# Mutations on a three-helix binder, worked one at a time

The target is the PD-(D/E)XK endonuclease-like domain-containing protein from an archaeon.

Target sequence: MLNPTFANATKLIGMRGDGDLVIDDVLIDIKTVKKIQNLRDYYNQLVGYYTLYKIGGITNMPPSNKIKRLGIYFSRYAYLRIYDVENFDNEENDFAGFIEWFKERALQEI

Starting binder, the first working design: MSEKEVAKKIARSFVEWLKRKLPKKSKEQVEEMVWINLSALLALLESASPSSSLASRFYSEFRSGGAESVEEFFRLVERLVR

Computed backbone of the complex, before any changes:
């Protein structure tokens, strides 16, 4: 899937965003940068896209397809860095509680 | 209400939500949780208001009370887990 969109999140909470690619269970963002650096910032951006996915899904993605991994693809190096979403979407972090907090409290201020 | 006042309200509410989680976690868990949830929140705010400065204002309010607050969170968590 190329250029996945989060149309339901847009409809439900007015949020917009596009990833670059979904392959299997991996949500991938492609970076054409000269140096492999800023991994924390790129990872954080992917966490944001994953959050939009959890709120409203990805347009035209079958319900049986679940995103379980996030990938940063450094195209100039043909290098793919993969992260498991269970690193943060887990009971310890209470990621579901964060989503509910955002919907109930933060969004009401916007 | 101005974007600055909205950002302050969201930042306070975010800190209050985080504080309810902190007493149960180690310092390393708190640091990762703060950065993960902050990153998700910034992405959500940018998506909710792509043409405004809300996300950058929120980050500024969080880091400015929040640079001291994030540092203070880490210090408070350090005391609590000792």
């Amino acid at each position: 899937m190329l250029n996945p969109t989060f149309a339901n999140a847009t409809k439900l909470i007015g949020m917009r965003g596009d990833g670059d690619l979904v392959i299997d269970d991996v949500l991938i963002d492609i970076k054409t940068v000269k140096k492999i650096q800023n991994l924390r910032d790129y990872y954080n951006q992917l966490v944001g896209y994953y959050t939009l996915y959890k709120i409203g899904g990805i347009t035209n993605m079958p319900p049986s397809n679940k995103i379980k991994r996030l990938g940063i693809y450094f195209s100039r190096y043909a290098y793919l860095r993969i992260y498991d979403v269970e690193n943060f979407d887990n009971e310890e972090n209470d990621f579901a509680g964060f989503i509910e907090w955002f919907k109930e409290r933060a969004l009401q201020e916007i | 209400m101005s974007e600055k006042e909205v950002a302050k309200k969201i930042a306070r509410s975010f800190v209050e939500w985080l504080k309810r989680k902190l007493p149960k976690k180690s310092k390393e868990q708190v640091e990762e949780m703060v950065w993960i949830n902050l990153s998700a929140l910034l992405a959500l705010l940018e998506s909710a208001s792509p043409s405004s400065s809300l996300a950058s204002r929120f980050y500024s309010e969080f880091r400015s009370g929040g640079a001291e607050s994030v540092e203070e969170f880490f210090r408070l968590v350090e005391r609590l887990v000792r």

Every structure described here, and every stated effect on binding, comes from a structure prediction model rather than a laboratory test.

## Glutamine in place of Asn37, phenylalanine in place of Leu41

Both residues sit on the binder's helix 2. Asn37 hydrogen-bonds to the target's Asn93 and touches its Phe98. Leu41 packs against the target's Phe98, Trp101 and Phe102. Can a longer amide and an aromatic ring take over?

Result: The mutant is predicted to bind worse, so the working design stands. The model settles on no reliable placement for either new side chain. Both are larger than what they replace, which may be hard to fit here, but the two mutations are not separated.

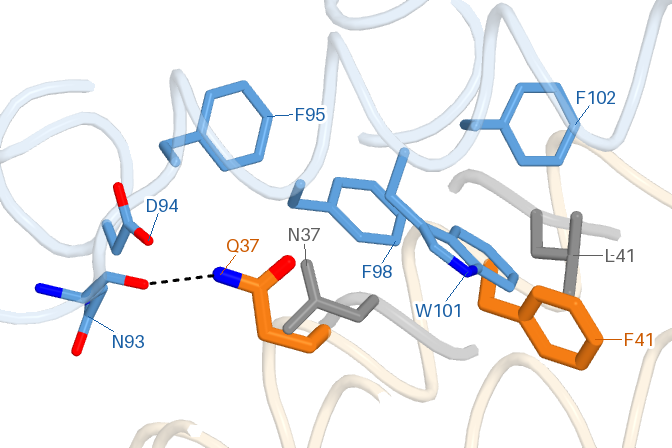
Close-up of glutamine in place of Asn37 and phenylalanine in place of Leu41, near the target's Asn93, Phe98, Trp101 and Phe102; the old side chains are gray, the new ones orange and the target's residues blue. Here and below, any dashes link polar atoms that lie close in one sampled model; the text goes by what most predictions agree on, which may be fewer bonds.

## Serine in place of Gln29, phenylalanine in place of Leu44

On helix 2, Gln29 hydrogen-bonds to the target's Glu92. Leu44 is buried among the target's Met15, Thr51, Leu52, Phe98 and Phe102. What happens when the first shrinks and the second grows?

Result: The modelled interface deteriorates, and the working design is kept. No dependable new contacts can be read. Serine is probably too short to replace glutamine's reach, though phenylalanine could equally be responsible.

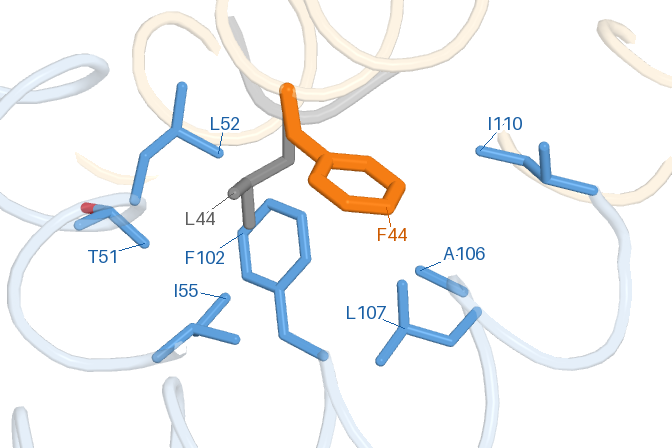
Close-up of phenylalanine in place of Leu44, with the target's Thr51, Leu52, Ile55 and Phe102 among the residues drawn.

## Lysine in place of Ile36, arginine in place of Ser47

Ile36, on helix 2, packs on the target's Phe88. Ser47, further along that helix, touches the target's Met15 and hydrogen-bonds to the backbone of its Arg16. Do two long, positively charged side chains serve as well?

Result: Predicted binding is about unchanged, and the working design stays. Lys36 gives up Phe88 for a hydrogen bond to the target's Asn87 and contact with Asn93. Arg47 keeps both earlier contacts and adds the target's Tyr49. Elsewhere, Gln29 loses its hydrogen bond to Glu92, and Leu41 loses Trp101. Gains and losses may roughly cancel.

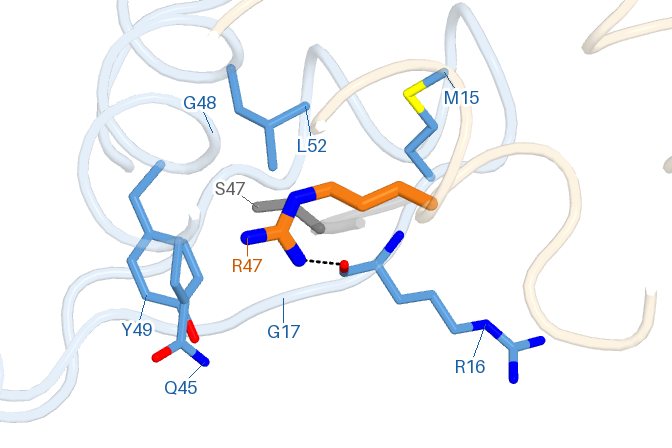
Close-up of arginine in place of Ser47, the old binder laid onto the new pose, with the target's Met15, Arg16 and Tyr49 among the residues drawn.

## Leucine in place of Phe14, tyrosine in place of Ala43

Phe14, on helix 1, packs against the target's Phe98 and Trp101. Ala43, on helix 2, only just reaches the target's Met15 and Gly48. Is the ring at 14 needed, and is there space for one at 43?

Result: The predicted effect is negative, so neither mutation is carried forward. The mutant's pose is too uncertain to list contacts. Leucine lacks the aromatic ring that faced two aromatic residues, a plausible cost, but the tyrosine may share the blame.

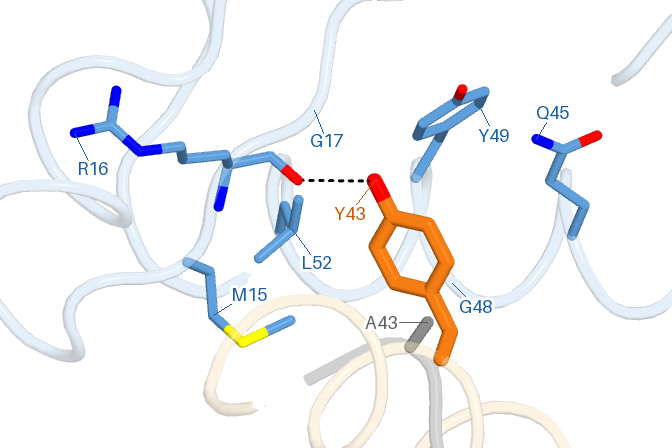
Close-up of tyrosine in place of Ala43, with the target's Met15, Gly48 and Leu52 among the residues drawn.

## Alanine in place of Leu44, leucine in place of Ala48

These positions lie one turn apart on helix 2. Leu44 packs against the target's Met15, Thr51, Leu52, Phe98 and Phe102, while Ala48 touches only Met15. What does exchanging the large and small side chains do?

Result: A large gain is predicted, and this mutant becomes the working design. Ala44 still meets the target's Thr51 and Phe102, and Leu48 now packs on its Phe102 and Ile110. Two hydrogen bonds, from Gln29 and Ser47, disappear. The nonpolar bulk may simply fit better at 48 than at 44; the pair was tried together, so neither half earns the credit alone.

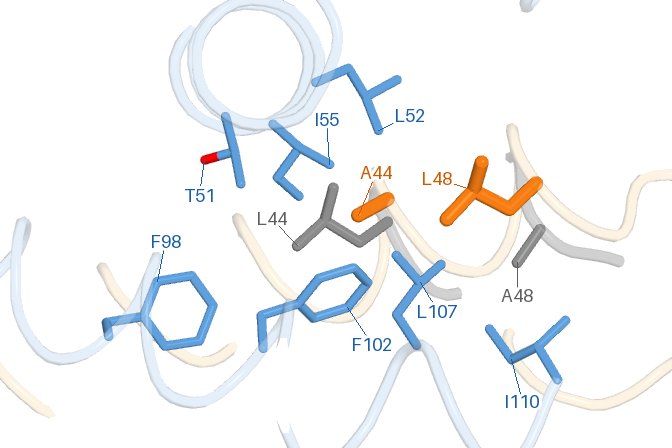
Close-up of alanine in place of Leu44 and leucine in place of Ala48, with the target's Thr51, Phe98, Phe102 and Ile110 among the residues drawn.

## Lysine in place of Val6, glycine in place of Ala40

Val6, on helix 1, rests on the target's Glu109. Ala40, on helix 2, packs against the target's Phe95 and Phe98. Does a positive charge near Glu109 help, and can position 40 do without its methyl group?

Result: The mutant is predicted to bind far worse, and the working design is unchanged. Lys6 still touches Glu109, but no salt bridge appears. Gly40 makes only marginal contact with the target's Gly48, Thr51 and Phe98, and Asn37 loses its hydrogen bond to the backbone of Asn93. These modest changes do not fully explain so large a drop.

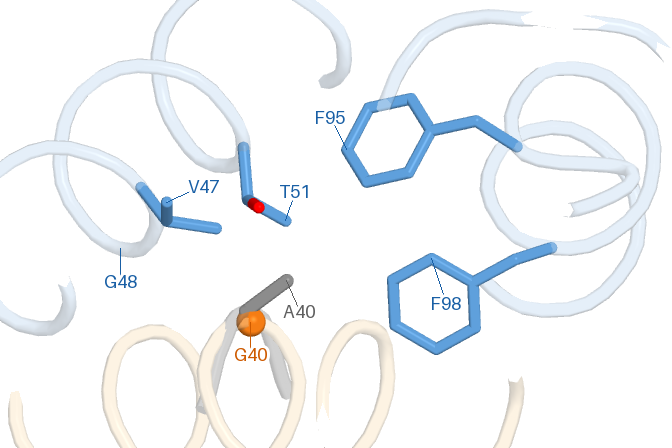
Close-up of glycine in place of Ala40, with the target's Val47, Gly48, Thr51, Phe95 and Phe98.

## Phenylalanine in place of Lys21, tryptophan in place of Ala43

Lys21, on helix 1, forms a salt bridge with the target's Asp94. Ala43, on helix 2, barely meets the target's Gly48. Can aromatic surface stand in for charge and for a small side chain?

Result: The modelled interface deteriorates badly, and the working design remains. Phe21 still lies against Asp94, and Trp43 packs on the target's Gln45. Arg63 even gains a salt bridge with the target's Asp41. Phenylalanine cannot pair with Asp94's negative charge, a likely part of the loss, though Trp43 may contribute.

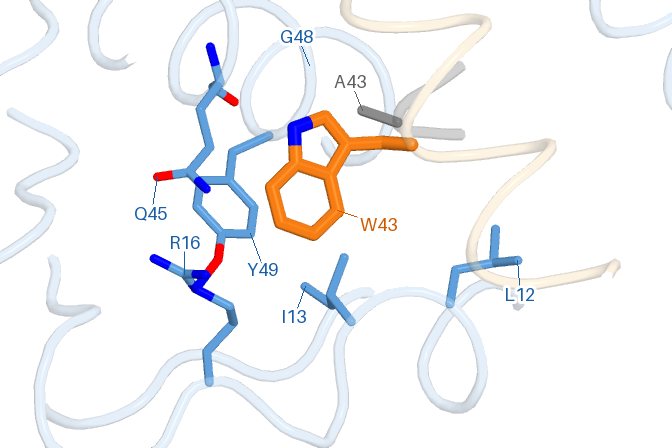
Close-up of tryptophan in place of Ala43, with the target's Ile13, Gln45, Gly48 and Tyr49 among the residues drawn.

## Methionine in place of Trp35, phenylalanine in place of Ser49

Trp35, on helix 2, has no steady contact with the target. Ser49, in the loop after that helix, barely reaches the target's Ile110. Do changes at such quiet positions matter?

Result: The mutant is predicted to bind better and becomes the working design. Met35 packs on the target's Arg40, while Phe49 makes no steady contact. Ser13's hydrogen bond moves from the target's Trp101 to its Arg105, and Ile10 gains Phe102. The new contact at 35 may help, but the contacts do not isolate a cause.

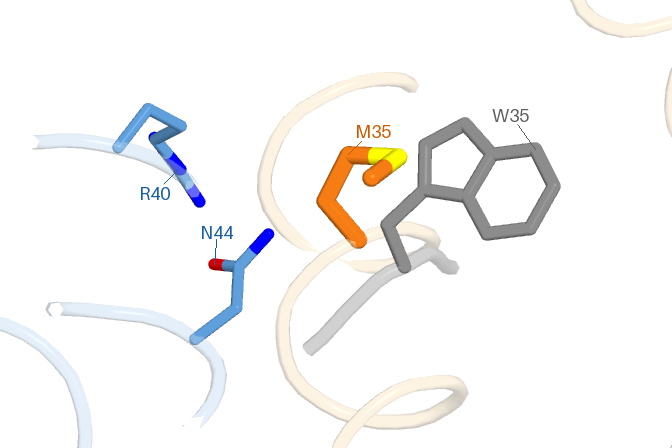
Close-up of methionine in place of Trp35, with the target's Arg40 and Asn44.

## Aspartate in place of Glu32, lysine in place of Leu41, tyrosine in place of Leu48, arginine in place of Pro50

On helix 2, Glu32 forms a salt bridge with the target's Arg40, Leu41 packs on its Phe98 and Phe102, and Leu48 meets its Ile13, Gly14, Met15 and Phe102. Pro50, in the following loop, touches the target's Arg16. Does this interface tolerate four changes together?

Result: A large loss is predicted, so none is kept. No trustworthy placement emerges for the new side chains. Lys41 would put a charge where leucine met two phenylalanines, one probable problem among four mutations.

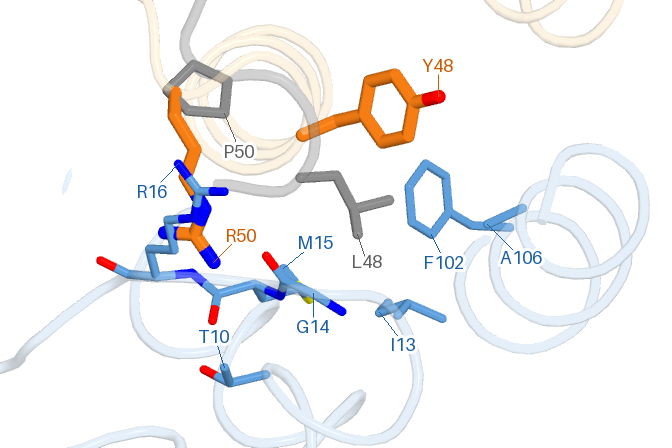
Close-up of tyrosine in place of Leu48 and arginine in place of Pro50, the mutant laid onto the earlier design's pose, with the target's Ile13, Met15, Arg16 and Phe102 among the residues drawn.

## Lysine in place of Glu28 and of Glu32, leucine in place of Asn37, arginine in place of Ser47

All four lie on helix 2. Glu28 has no steady contact. Glu32 pairs with the target's Arg40. Asn37 hydrogen-bonds to the backbone of the target's Asn93 and touches Phe98. Ser47 packs on the target's Met15 and Leu52 and bonds to the backbone of Arg16. Does more positive charge suit this face?

Result: These mutations are expected to hurt, and the working design holds. Lys28 still contacts nothing steadily, and Lys32 barely meets the target's Glu92. Leu37 packs on Phe95 and Phe98, and Arg47 hydrogen-bonds to Tyr49. Swapping Glu32's charge removes its attraction to Arg40, a likely contributor.

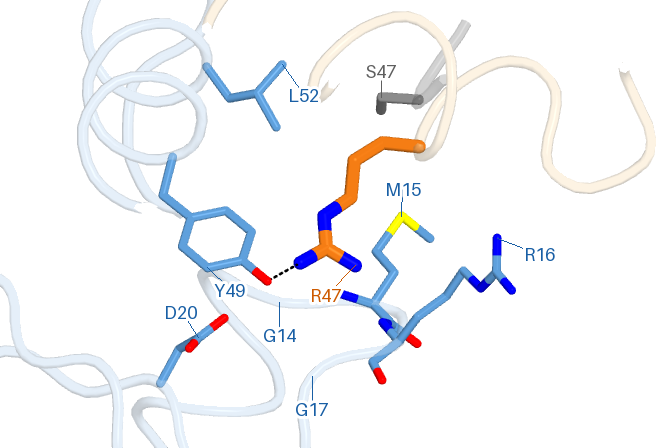
Close-up of arginine in place of Ser47, with the target's Met15, Arg16, Tyr49 and Leu52 among the residues drawn.

## Glutamate in place of Ser13, glycine in place of Ala40

Ser13, on helix 1, packs on the target's Trp101 and Arg105 and hydrogen-bonds to Arg105. Ala40, on helix 2, touches the target's Thr51, Phe95 and Phe98. Would a negative charge by Arg105 pay for a lost methyl group?

Result: No real change is predicted, so the working design stays. Glu13 forms a salt bridge with Arg105, and Gly40 keeps only faint contacts. Meanwhile Lys9 loses its own salt bridge with the target's Glu109. One charge pair gained and one lost may explain the balance.

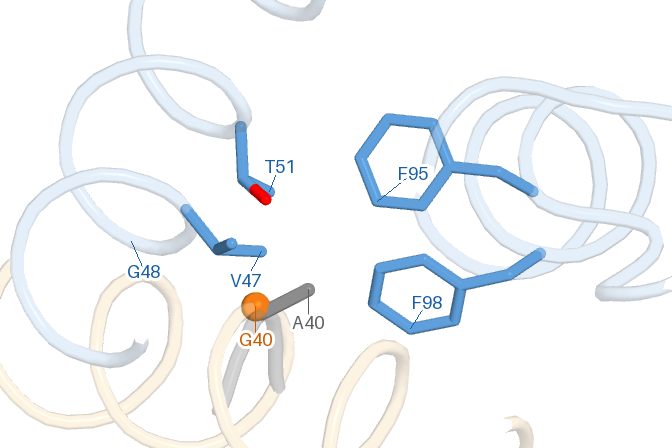
Close-up of glycine in place of Ala40, with the target's Val47, Gly48, Thr51, Phe95 and Phe98.

## Aspartate in place of Glu3, leucine in place of Asn37 and of Ala44, alanine in place of Leu48

Glu3, on helix 1, has no steady contact. On helix 2, Asn37 bonds to the backbone of the target's Asn93 and touches Phe98, Ala44 packs on Phe102, and Leu48 meets Ile13, Gly14, Met15 and Phe102. Where should the bulk sit?

Result: The mutant is predicted to bind worse, and nothing is carried forward. Leu44 gains the target's Thr51, Ile55 and Phe98, but Ala48 barely nears Thr10. Leu37 packs on Phe95 and Phe98 without the former hydrogen bond. Alanine is probably too small to replace Leu48's contacts, though other mutations came with it.

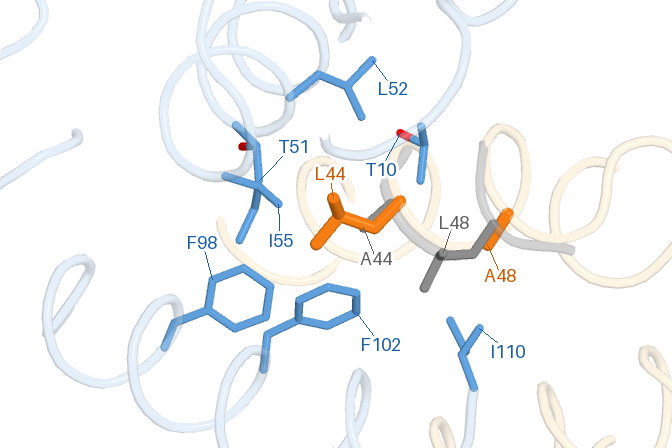
Close-up of leucine in place of Ala44 and alanine in place of Leu48, with the target's Thr10, Thr51, Ile55, Phe98 and Phe102 among the residues drawn.

## Arginine in place of Ile10, tyrosine in place of Glu32

Ile10, on helix 1, packs on the target's Phe102, Arg105 and Glu109. Glu32, on helix 2, forms a salt bridge with its Arg40. Can a charge replace the first and a ring the second?

Result: Predicted binding falls sharply, and the working design is retained. The new contacts cannot be read with confidence. Tyrosine has no negative charge to offer Arg40, which probably costs something; Arg10's share is unknown.

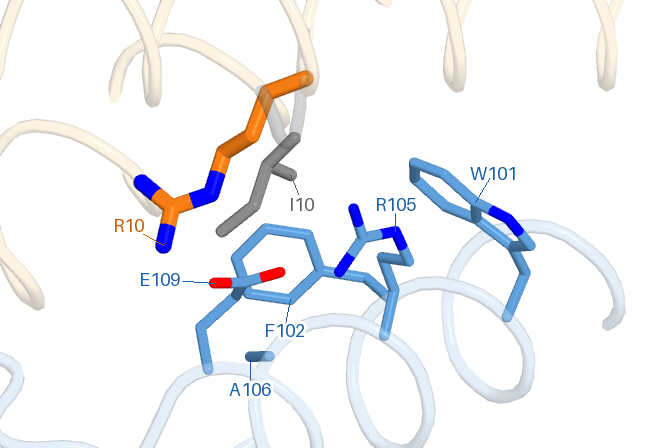
Close-up of arginine in place of Ile10, the mutant laid onto the earlier design's pose, with the target's Phe102, Arg105 and Glu109 among the residues drawn.

## Glutamine in place of Asn37, alanine in place of Leu41

Asn37 bonds to the backbone of the target's Asn93 and touches Phe98. Leu41, also on helix 2, packs on Phe98 and Phe102. How much depends on their exact size?

Result: The predicted effect is strongly negative, so the working design stays. Yet Gln37 and Ala41 still touch the same target residues as before. Lys9 loses its salt bridge with the target's Glu109. Alanine offers less nonpolar surface than leucine, a possible reason that the contact list alone cannot confirm.

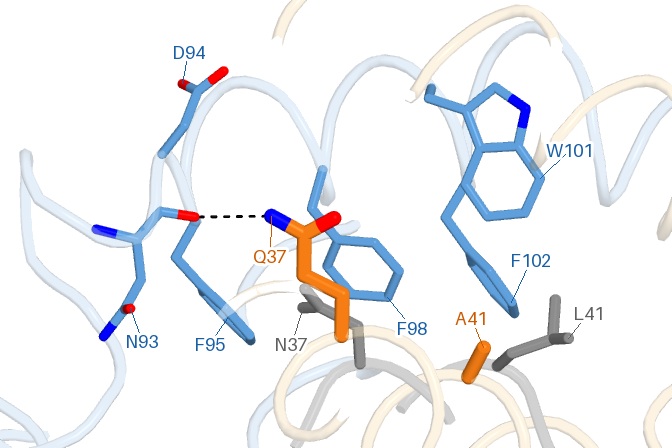
Close-up of glutamine in place of Asn37 and alanine in place of Leu41, with the target's Asn93, Phe98, Trp101 and Phe102 among the residues drawn.

## Arginine in place of Lys9, asparagine in place of Gly65

Lys9, on helix 1, forms a salt bridge with the target's Glu109 but also lies near its positively charged Arg105. Gly65, in a loop, has no steady contact. Does the kind of positive charge matter?

Result: The prediction barely moves, and the working design is kept. Arg9 retains both the salt bridge and the awkward neighbor, and Asn65 touches nothing steadily. Like charge replacing like charge fits the flat outcome.

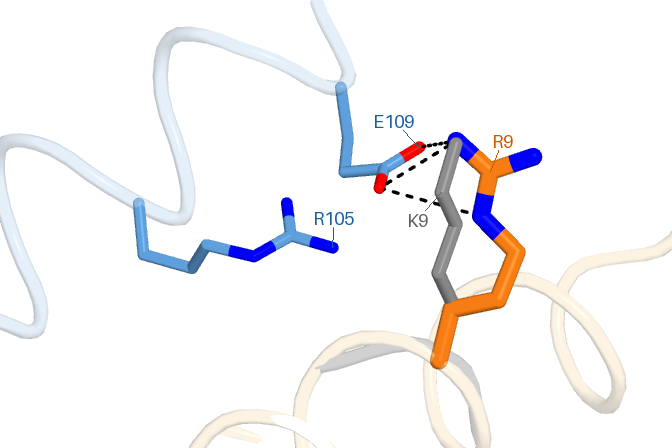
Close-up of arginine in place of Lys9, with the target's Arg105 and Glu109.

## Glutamine in place of Phe14, glutamate in place of Asn37

Phe14, on helix 1, packs on the target's Phe98 and Trp101. Asn37, on helix 2, bonds to the backbone of Asn93 and touches Phe98. Can more polar side chains work around Phe98?

Result: The modelled interface is much worse, and the working design survives. Neither replacement finds a reliable position. Polar glutamine is a poor match for the aromatic pair that Phe14 met, a likely but unisolated cause.

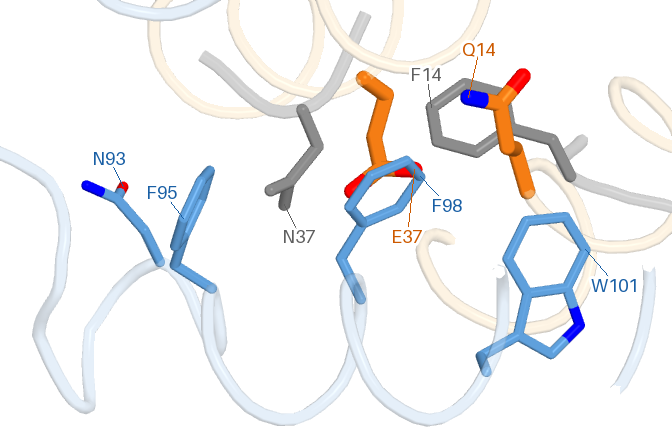
Close-up of glutamine in place of Phe14 and glutamate in place of Asn37, the mutant laid onto the earlier design's pose, with the target's Asn93, Phe95, Phe98 and Trp101.

## Isoleucine in place of Trp17 and of Leu45

Trp17, on helix 1, packs on the target's Gly97, Phe98 and Trp101. Leu45, on helix 2, packs on Phe102. Is nonpolar character enough at both places?

Result: These mutations are expected to hurt badly, and neither is kept. The binder shifts on the target, and neither isoleucine makes steady contact. Lys21's salt bridge with Asp94 and Lys25's hydrogen bond to the backbone of Glu92 are also lost. Isoleucine is much smaller than tryptophan and has no ring, which may loosen this end.

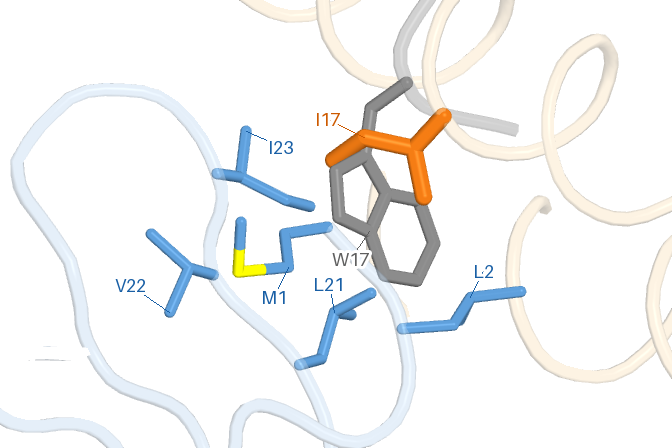
Close-up of isoleucine in place of Trp17, the old binder laid onto the new pose, with the target's Met1, Leu2, Leu21, Val22 and Ile23.

## Tryptophan in place of Ile36, Ala44 and Leu48, tyrosine in place of Leu45

All four face the target from helix 2. Ile36 packs on the target's Val47, Phe88, Asn93 and Phe95. Ala44 and Leu45 each meet Phe102, and Leu48 meets Ile13, Gly14, Met15 and Phe102. Does more aromatic surface mean a better fit?

Result: A severe loss is predicted, leaving the working design in place. The model gives no firm placement for the new rings. So much added bulk probably cannot be accommodated, though no single position can be blamed.

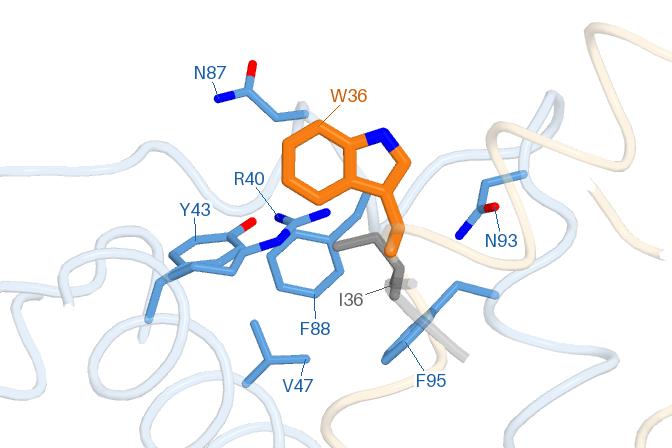
Close-up of tryptophan in place of Ile36, with the target's Val47, Phe88, Asn93 and Phe95 among the residues drawn.

## Glutamate in place of Ser13, alanine in place of Val30, glycine in place of Ala40, tyrosine in place of Leu41

Ser13, on helix 1, packs on the target's Trp101 and Arg105 and hydrogen-bonds to Arg105. On helix 2, Val30 has no steady contact, Ala40 touches Thr51, Phe95 and Phe98, and Leu41 packs on Phe98 and Phe102. What does this set do together?

Result: The mutant is predicted to bind better and becomes the working design. Tyr41 packs on Phe98, while Glu13 and Gly40 make only faint contacts. Ala43 gains the target's Leu52, and Tyr59, on helix 3, gains a hydrogen bond to Asn44. Glu13 and Gly40 without the other two left the prediction flat, so the gain seems to need Ala30, Tyr41 or both; Tyr41's aromatic contact is a plausible source.

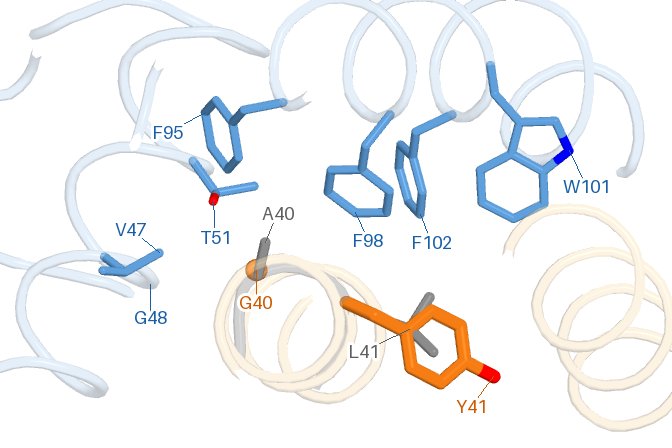
Close-up of glycine in place of Ala40 and tyrosine in place of Leu41, with the target's Thr51, Phe95, Phe98, Trp101 and Phe102 among the residues drawn.

## The best design

The last mutant is the overall best, and it is predicted to bind far better than the starting binder.

Final sequence: MSEKEVAKKIAREFVEWLKRKLPKKSKEQAEEMVMINLSGYLAALESLFPSSSLASRFYSEFRSGGAESVEEFFRLVERLVR

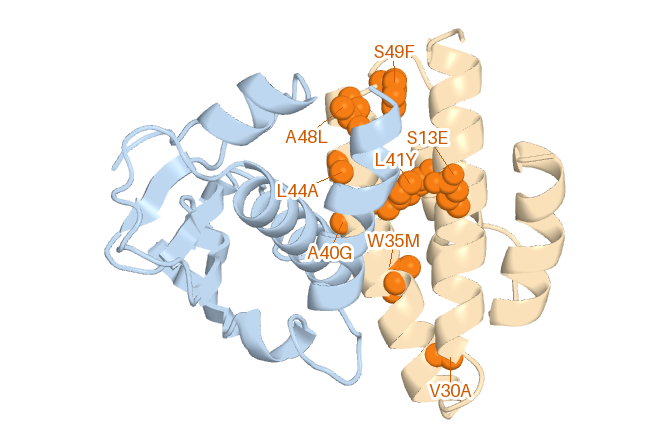
The whole final complex, with the target pale blue, the binder pale orange, and the side chains that differ from the start shown as orange spheres.

## What this target wants from a binder

The predictions favor a nonpolar, partly aromatic center bordered by matched charges. On helix 1, Phe14 and Trp17 cover the target's Phe98 and Trp101; every replacement tried there came with a predicted loss, always alongside another mutation. Keep large aromatic side chains at both.

On helix 2, size matters position by position. The predictions favor alanine at 44 with leucine at 48, and larger residues at 44 never accompanied a gain. Position 41 did poorly with lysine, alanine and phenylalanine in their combinations, but tyrosine belongs to the best one. Asn37 is best left alone, since glutamine, leucine and glutamate all came with losses. Keep 43 small. Glycine at 40 is tolerated in some settings, not all.

At the edges, charge should complement the target: Glu32 toward Arg40, Lys21 toward Asp94, and lysine or arginine at 9 toward Glu109. Avoid reversing or removing the charge at 32, crowding helix 2 with large rings, and placing strongly polar groups against Phe98 and Trp101. Since most mutations were tried in groups, these remain leanings of the model, not proven rules.